# Mutations in an antibody Fv directed at a common bean B3 protein

The target is a TF-B3 domain-containing protein from Phaseolus vulgaris, possibly represented here by a single domain.

Target sequence: MAVIPEEIVKLSAKGLFTTVNIRGENGHVDRAFAIEFENELEEEWTLSDSQGNIHIVYYNKDILCPQIVYRWSRLSDFYGFKGDHSILFRYVGNNSFNIIKISEGS

Starting Fv: VH: EVQLVESGGGLVQPGGSLRLSCEASEITLSNSDMNWVRQAPGKGLEWVSIIYNGGQTRYADSVKGRFTISRDNSKNTMYLQMNSLRAEDTAVYYCARRGDDGELDFWGQGTLVTVSS VL: QSVLTQPPSVSAAPGQKVTISCSGSSSNGRTRFISWYQQLPGTAPKLLIYDNNERPSGIPDRFSGSKSGTSATLGITGLQTGDEADYYCGTILSSGLQLVFGGGTKLTVL

The predicted pose of the binder on its target:
Amino acid sequence: MAVIPEEIVKLSAKGLFTTVNIRGENGHVDRAFAIEFENELEEEWTLSDSQGNIHIVYYNKDILCPQIVYRWSRLSDFYGFKGDHSILFRYVGNNSFNIIKISEGS
Amino acid sequence: EVQLVESGGGLVQPGGSLRLSCEASEITLSNSDMNWVRQAPGKGLEWVSIIYNGGQTRYADSVKGRFTISRDNSKNTMYLQMNSLRAEDTAVYYCARRGDDGELDFWGQGTLVTVSS
Amino acid sequence: QSVLTQPPSVSAAPGQKVTISCSGSSSNGRTRFISWYQQLPGTAPKLLIYDNNERPSGIPDRFSGSKSGTSATLGITGLQTGDEADYYCGTILSSGLQLVFGGGTKLTVL
Repeated sequence: MAVIPEEIVKLSAKGLFTTVNIRGENGHVDRAFAIEFENELEEEWTLSDSQGNIHIVYYNKDILCPQIVYRWSRLSDFYGFKGDHSILFRYVGNNSFNIIKISEGS
Repeated sequence: EVQLVESGGGLVQPGGSLRLSCEASEITLSNSDMNWVRQAPGKGLEWVSIIYNGGQTRYADSVKGRFTISRDNSKNTMYLQMNSLRAEDTAVYYCARRGDDGELDFWGQGTLVTVSS
Repeated sequence: QSVLTQPPSVSAAPGQKVTISCSGSSSNGRTRFISWYQQLPGTAPKLLIYDNNERPSGIPDRFSGSKSGTSATLGITGLQTGDEADYYCGTILSSGLQLVFGGGTKLTVL
């Protein structure tokens, strides 16, 4: 059982934030977030950054293994990151998210 | 160059079973979203199934419960197990890789499955 | 009724241009990102256009794609007899993430 960082636990408990951990080509969505918003989340998500860029990604709606399963390479290419990384999102409703922070693994 | 080669097609009676194979070269199937697409004689393309690089699977409603997609990473080979076959399953079956934008960017040449009494 | 509707056939003379439409229905979910495939007689389909208007390497620029709302268009200029084929549009439906194809359009070069 993995230890969840305290900051992520606090943000997930508020129900407004999620983290997507990217390993390989799939994004692994915070399961607590996915469960909390199961009745509202659909497959198509809109991601916005502070510079006004818009990205569309696709969520599998599998609360046992919640993932972003399609259009990640465009996001990775756009921001120029490689390898494992985490993206902290703020959920703003209607399947829309703001990109808050990108953290790279080494 | 990328090549996808299907095999395992043939003539089978209704209610029978068949396993199709798709062997890949120049790509690693475990890192790819892989699809089966079929085309009945004289008809259009119909998506059948996907296995995502993470191992999750999805199926068209017309084949759910009868078909199972799987992958053997040691052989770089994808499979489609087809059970309870019906006449309407008669088609050329293609394996195809899905790119991250949803496009099928590489296709095999297909293998024919005929379901007939 | 198909989620993506294409005309069953189009025709034009060598050297001319032709367009093939692909119309989505709002009642069947969103059709945001369209791909196009060419199927020459007796062969497997080949990708021509993805992400509405992008060409993969090796596809000449006389093939083009565009999209406005739920309607997408494949354009082919400088028609050649070797362009005679069936053409399919495809998309991933936002609901259920199922891949769907249009019914196909037979292009005849007369």

The target site comprises strand residues Glu44, Ile56 and Tyr58, loop residues including Asn26, Glu43, Asn60 and Val69 to Arg71, and the helical stretch Trp72 to Arg74.

Binder residues carry the prefix H: (heavy) or L: (light), target residues carry none, and numbering is sequential along each chain. All structures and binding outcomes are computational predictions, not experimental measurements. Each trial modifies the current lead, the best design so far, and is compared with it.

## Trial 1: L:I92L

L:I92L is predicted to be helpful and gives a new lead. In CDR-L3, isoleucine rests against Tyr70, whereas leucine reaches both Tyr58 and Tyr70. Moving the branch point outward probably fits this aromatic pair better.

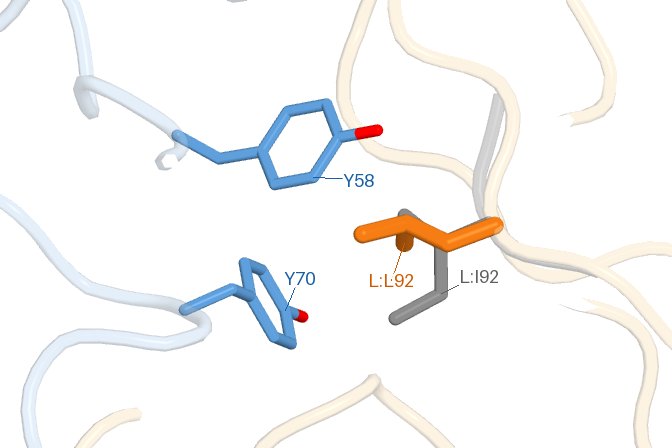
L:I92L beside Tyr58 and Tyr70, with the old side chain gray, the new one orange and target residues blue. Each close-up shows one of several predicted models, with close polar atoms joined by dashes; the description keeps to bonds found in a majority of the models.

## Trial 2: H:R98K

Predicted affinity increases with H:R98K, which is carried forward. In CDR-H3, both arginine and lysine hydrogen-bond to the Val69 backbone and lie against Tyr70, while elsewhere L:Arg32 loses contact with Ile56. These contacts do not explain the gain.

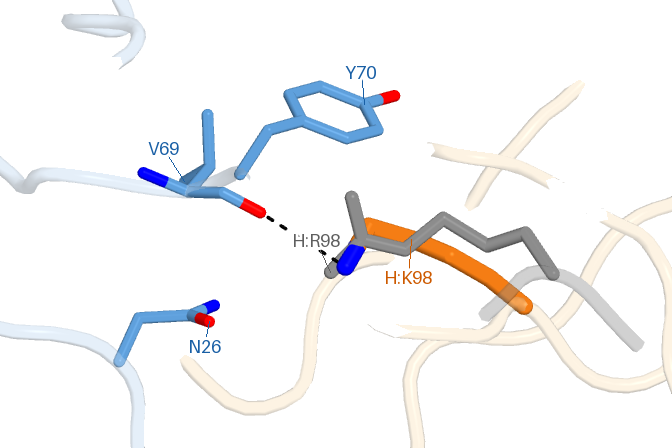
H:R98K with Asn26, Val69 and Tyr70.

## Trial 3: H:K98M

H:K98M is strongly disfavored by the calculation, so lysine stays. The variant cannot be placed reliably on the target. Methionine is similar in length but lacks lysine's charged amine, suggesting that the hydrogen bond to Val69 or the charge itself matters.

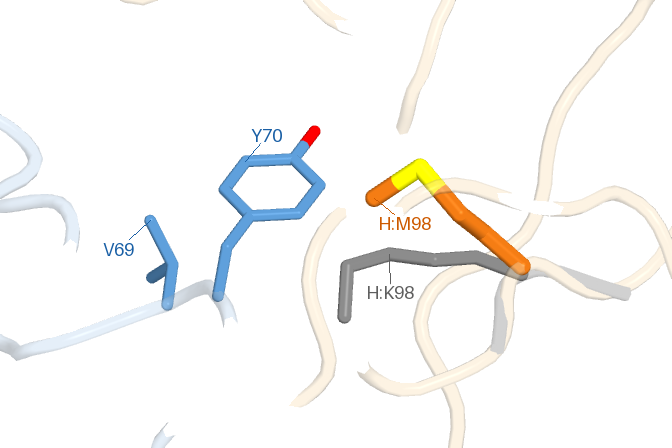
H:K98M overlaid on the earlier pose, with Val69 and Tyr70.

## Trial 4: L:S94G and L:G96Y

Together, L:S94G and L:G96Y score far below the current lead and are dropped. In the lead's CDR-L3, L:Ser94 contacts Tyr58 and the L:Gly96 backbone hydrogen-bonds to Glu43; the variant's binding mode is uncertain. Adding or removing a glycine could reshape the loop, but the two effects cannot be separated.

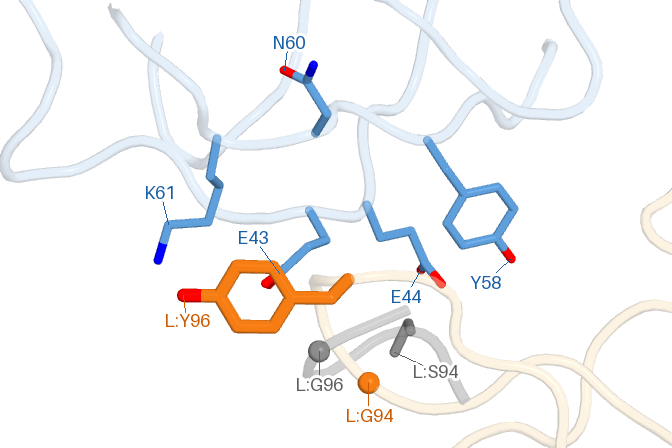
L:S94G and L:G96Y overlaid on the earlier pose, near Glu43, Glu44 and Tyr58.

## Trial 5: H:Y52F

H:Y52F is predicted to be harmful and is not kept. Phenylalanine preserves this CDR-H2 residue's packing against Val69 and Tyr70 but loses its hydrogen bond to Tyr70. The missing hydroxyl is the likely cost.

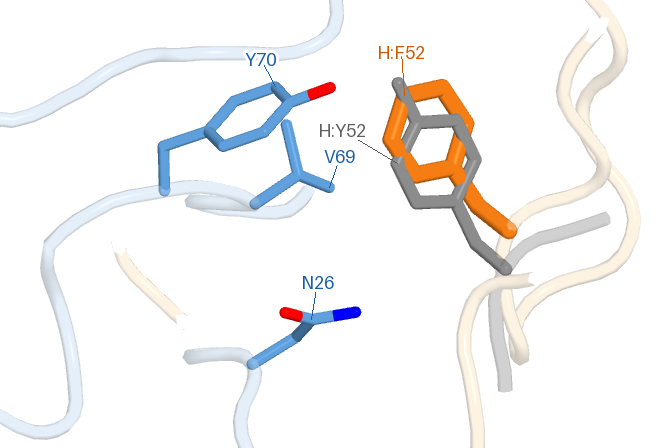
H:Y52F with Asn26, Val69 and Tyr70.

## Trial 6: H:N31K and H:K98M

Predicted affinity decreases sharply with H:N31K plus H:K98M, and neither is retained. In the lead, H:Asn31 of CDR-H1 only grazes Gly24, while H:Lys98 engages Val69 and Tyr70. The variant yields no dependable complex. H:K98M alone already has this effect, so the role of H:N31K is unknown.

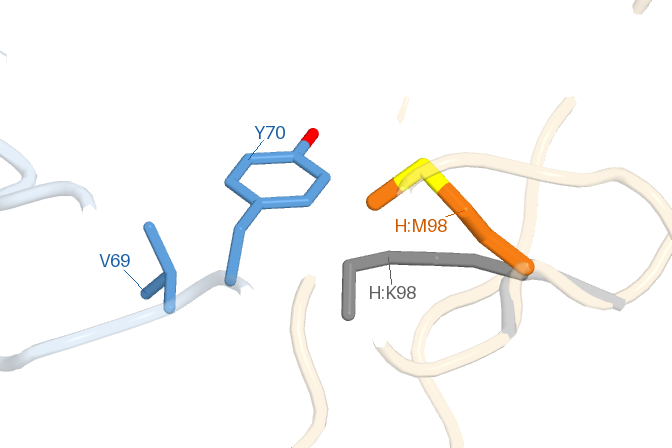
H:K98M superposed on the earlier pose, beside Val69 and Tyr70.

## Trial 7: H:D101L

H:D101L is far inferior by the score and is discarded. The CDR-H3 aspartate forms salt bridges with Arg71 and Arg74. Leucine cannot balance these positive charges, which may be why no trustworthy placement emerges.

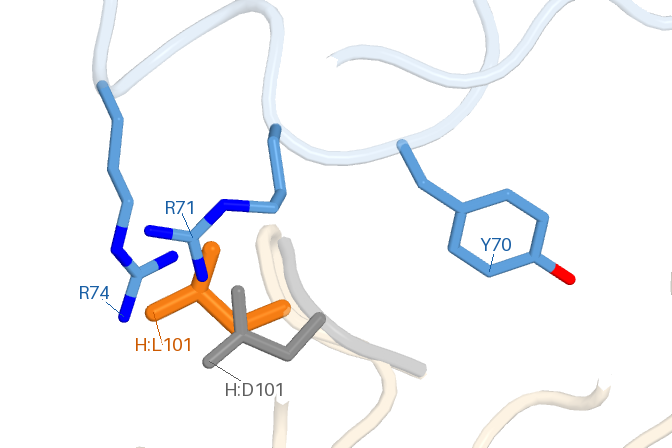
H:D101L overlaid on the earlier pose, with Tyr70, Arg71 and Arg74.

## Trial 8: H:D100S

H:D100S is predicted to be harmless but brings no clear gain, so the lead stands. This CDR-H3 aspartate hydrogen-bonds to the backbone from Arg71 to Arg74 and forms a salt bridge with Arg74. Serine keeps only the backbone-to-backbone bond with Arg71 and a hydrogen bond to Ser73, while H:Asn53 gains one to Gln67. A small polar side chain apparently suffices.

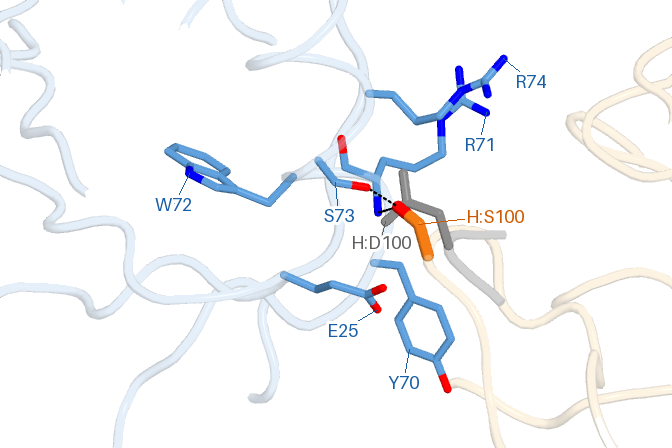
H:D100S with Glu25 and Tyr70 to Arg74.

## Trial 9: H:N53S and L:R32K

H:N53S with L:R32K scores about level with the current lead and is not adopted. In CDR-H2, both asparagine and serine merely brush Asn26 and Gln67. In CDR-L1, arginine forms a salt bridge with Glu44, whereas lysine makes no persistent contact. That bridge may be dispensable, unless the serine offsets its loss.

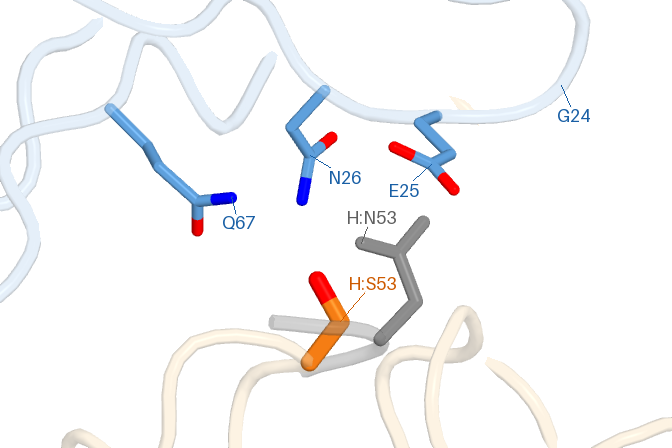
H:N53S with Gly24, Glu25, Asn26 and Gln67.

## Trial 10: L:F33V

The calculation strongly disfavors L:F33V, and phenylalanine remains. Its ring in CDR-L1 contacts both Tyr58 and Arg71, but valine reaches only Arg71. The smaller side chain probably leaves a gap beside Tyr58.

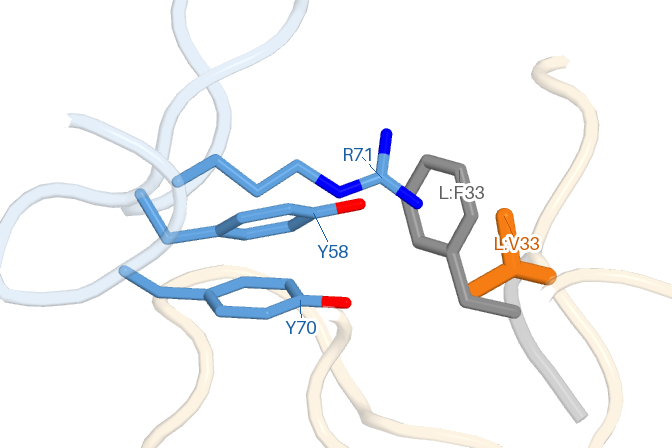
L:F33V with Tyr58, Tyr70 and Arg71.

## Trial 11: L:D51W

L:D51W is predicted to be very harmful and is rejected. The CDR-L2 aspartate forms salt bridges with Arg71 and Arg74, and with tryptophan the complex is no longer modelled reliably. Lost charge, added bulk or both could be responsible.

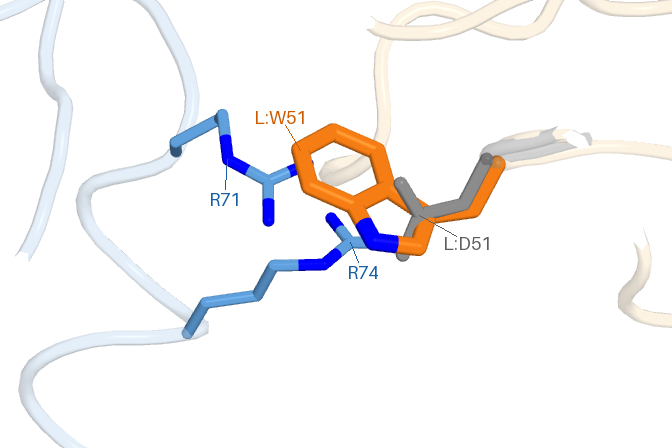
L:D51W overlaid on the earlier pose, with Arg71 and Arg74.

## Trial 12: H:G54S and L:S94A

The combination of H:G54S and L:S94A is favored by the calculation and becomes the current lead. In CDR-H2, serine settles against Cys65, which glycine hardly reaches. In CDR-L3, alanine preserves the Tyr58 contact, and elsewhere H:Gln56 loses its packing against Asn60. Closer contact with Cys65 or a less polar neighbor for Tyr58 may help, but neither mutation is tested alone.

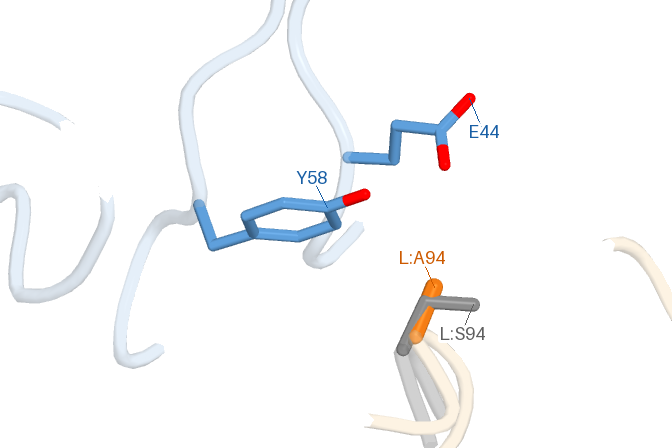
L:S94A with Glu44 and Tyr58.

## Trial 13: L:Y50E

Predicted affinity is essentially unchanged by L:Y50E, which is not kept. Either residue at this framework position only skims Arg74. L:Glu54 gains a salt bridge to that arginine and H:Asp101 gains packing against it, without evident benefit, perhaps because Arg74 already has acidic partners.

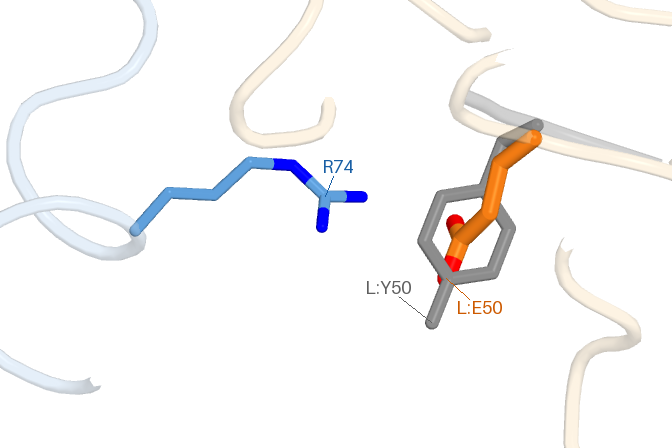
L:Y50E beside Arg74.

## Trial 14: H:Y52W and L:F33D

The variant carrying H:Y52W and L:F33D scores far below the current lead and is dropped. Tryptophan still contacts Val69 and Tyr70 but lacks the hydrogen bond to Tyr70. L:Asp33 trades packing against Tyr58 and Arg71 for salt bridges with Arg71 and Arg74, while L:Asp51 loses its Arg71 bridge and Arg74 packing. The aspartates may compete, although either mutation could account for the decline.

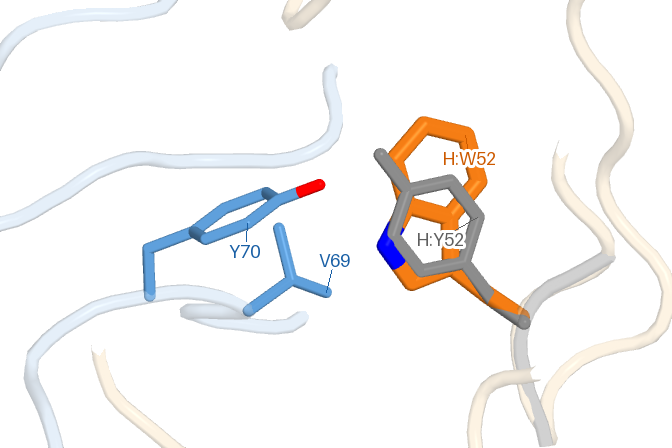
H:Y52W with Val69 and Tyr70.

## Trial 15: H:K98M

Applied to the updated lead, H:K98M is again far inferior by the score, and lysine stays. Its contacts with Val69 and Tyr70 give way to an uncertain binding mode. The intervening mutations apparently do not relieve the need for a charged hydrogen-bond donor.

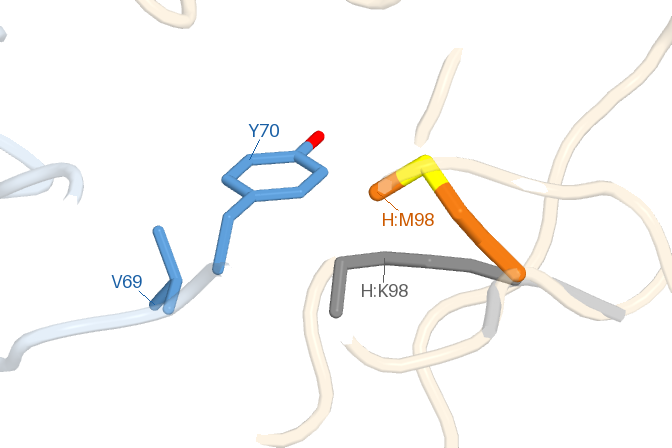
H:K98M laid onto the earlier pose, near Val69 and Tyr70.

## Trial 16: H:N53S and L:S95K

H:N53S with L:S95K scores above the current lead and replaces it. H:Asn53 hydrogen-bonds to Asn26 at this stage, whereas serine scarcely meets it. In CDR-L3, L:Lys95 stays at the fringe of Glu43, as the serine does. Longer-range attraction to that glutamate is conceivable, but the contacts neither explain the gain nor assign it to one mutation.

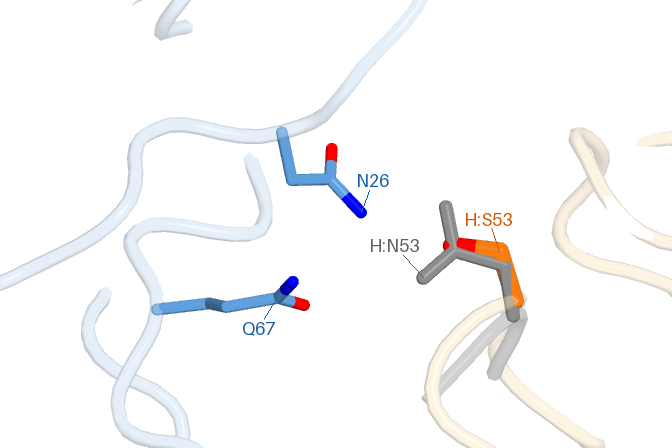
H:N53S with Asn26 and Gln67.

## Trial 17: H:G102Y

Predicted affinity decreases greatly with H:G102Y, so glycine is retained. This CDR-H3 glycine makes only marginal contact with Tyr70. Tyrosine presses against it, but the Fv adopts a different pose, suggesting that the original arrangement has no room for a ring.

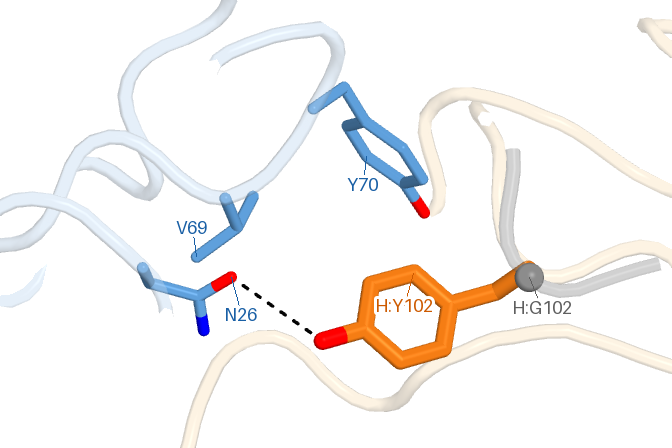
H:G102Y with Asn26, Val69 and Tyr70, the earlier binder overlaid on the new pose.

## Trial 18: H:Y52V

H:Y52V is predicted to be severely harmful and is not adopted. No reliable complex results. Valine lacks both the hydroxyl that bonds to Tyr70 and the ring that covers Val69 and Tyr70, plausibly explaining a larger penalty than with phenylalanine.

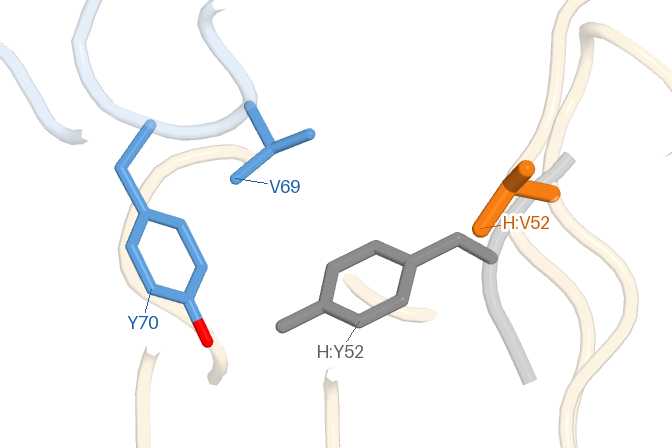
H:Y52V with Val69 and Tyr70.

## Final design and target preferences

The best design is the lead from trial 16, which scores far above the start and has a confidently predicted interface. It carries H:N53S, H:G54S, H:R98K, L:I92L, L:S94A and L:S95K.

Final Fv: VH: EVQLVESGGGLVQPGGSLRLSCEASEITLSNSDMNWVRQAPGKGLEWVSIIYSSGQTRYADSVKGRFTISRDNSKNTMYLQMNSLRAEDTAVYYCARKGDDGELDFWGQGTLVTVSS VL: QSVLTQPPSVSAAPGQKVTISCSGSSSNGRTRFISWYQQLPGTAPKLLIYDNNERPSGIPDRFSGSKSGTSATLGITGLQTGDEADYYCGTLLAKGLQLVFGGGTKLTVL

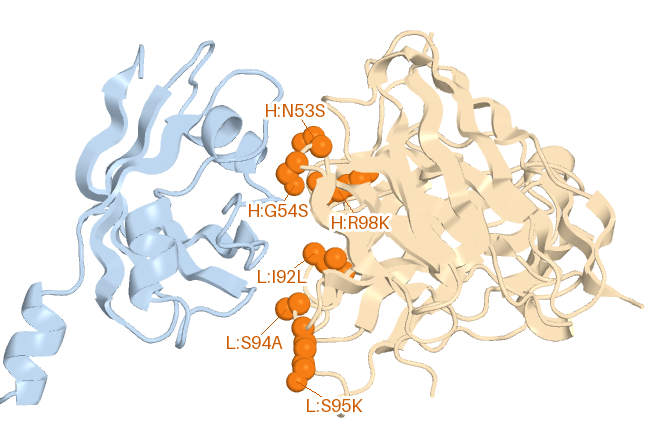
The final complex, with the target pale blue, the binder pale orange and side chains that differ from the start as orange spheres.

The predictions favor a binder that meets the target's Arg71 and Arg74 with acidic side chains, H:Asp101 and L:Asp51, and covers Tyr58 and Tyr70 with hydrophobic ones, notably L:Phe33 and L:Leu92. At Val69 and Tyr70 they favor residues that combine packing with a hydrogen bond: tyrosine at H:52, and lysine ahead of arginine at H:98. Small residues appear to suit H:54 and L:94, although the evidence comes from paired mutations, and H:53, H:100, L:32 and L:50 tolerate the substitutions tried.

The calculations argue against hydrophobic replacements for H:Asp101, L:Asp51 or H:Lys98, against shrinking H:Tyr52 or L:Phe33 to valine, and against a bulky residue at H:Gly102 and possibly L:Gly96. Further negative charge near the two target arginines brings no predicted gain in the variants tried.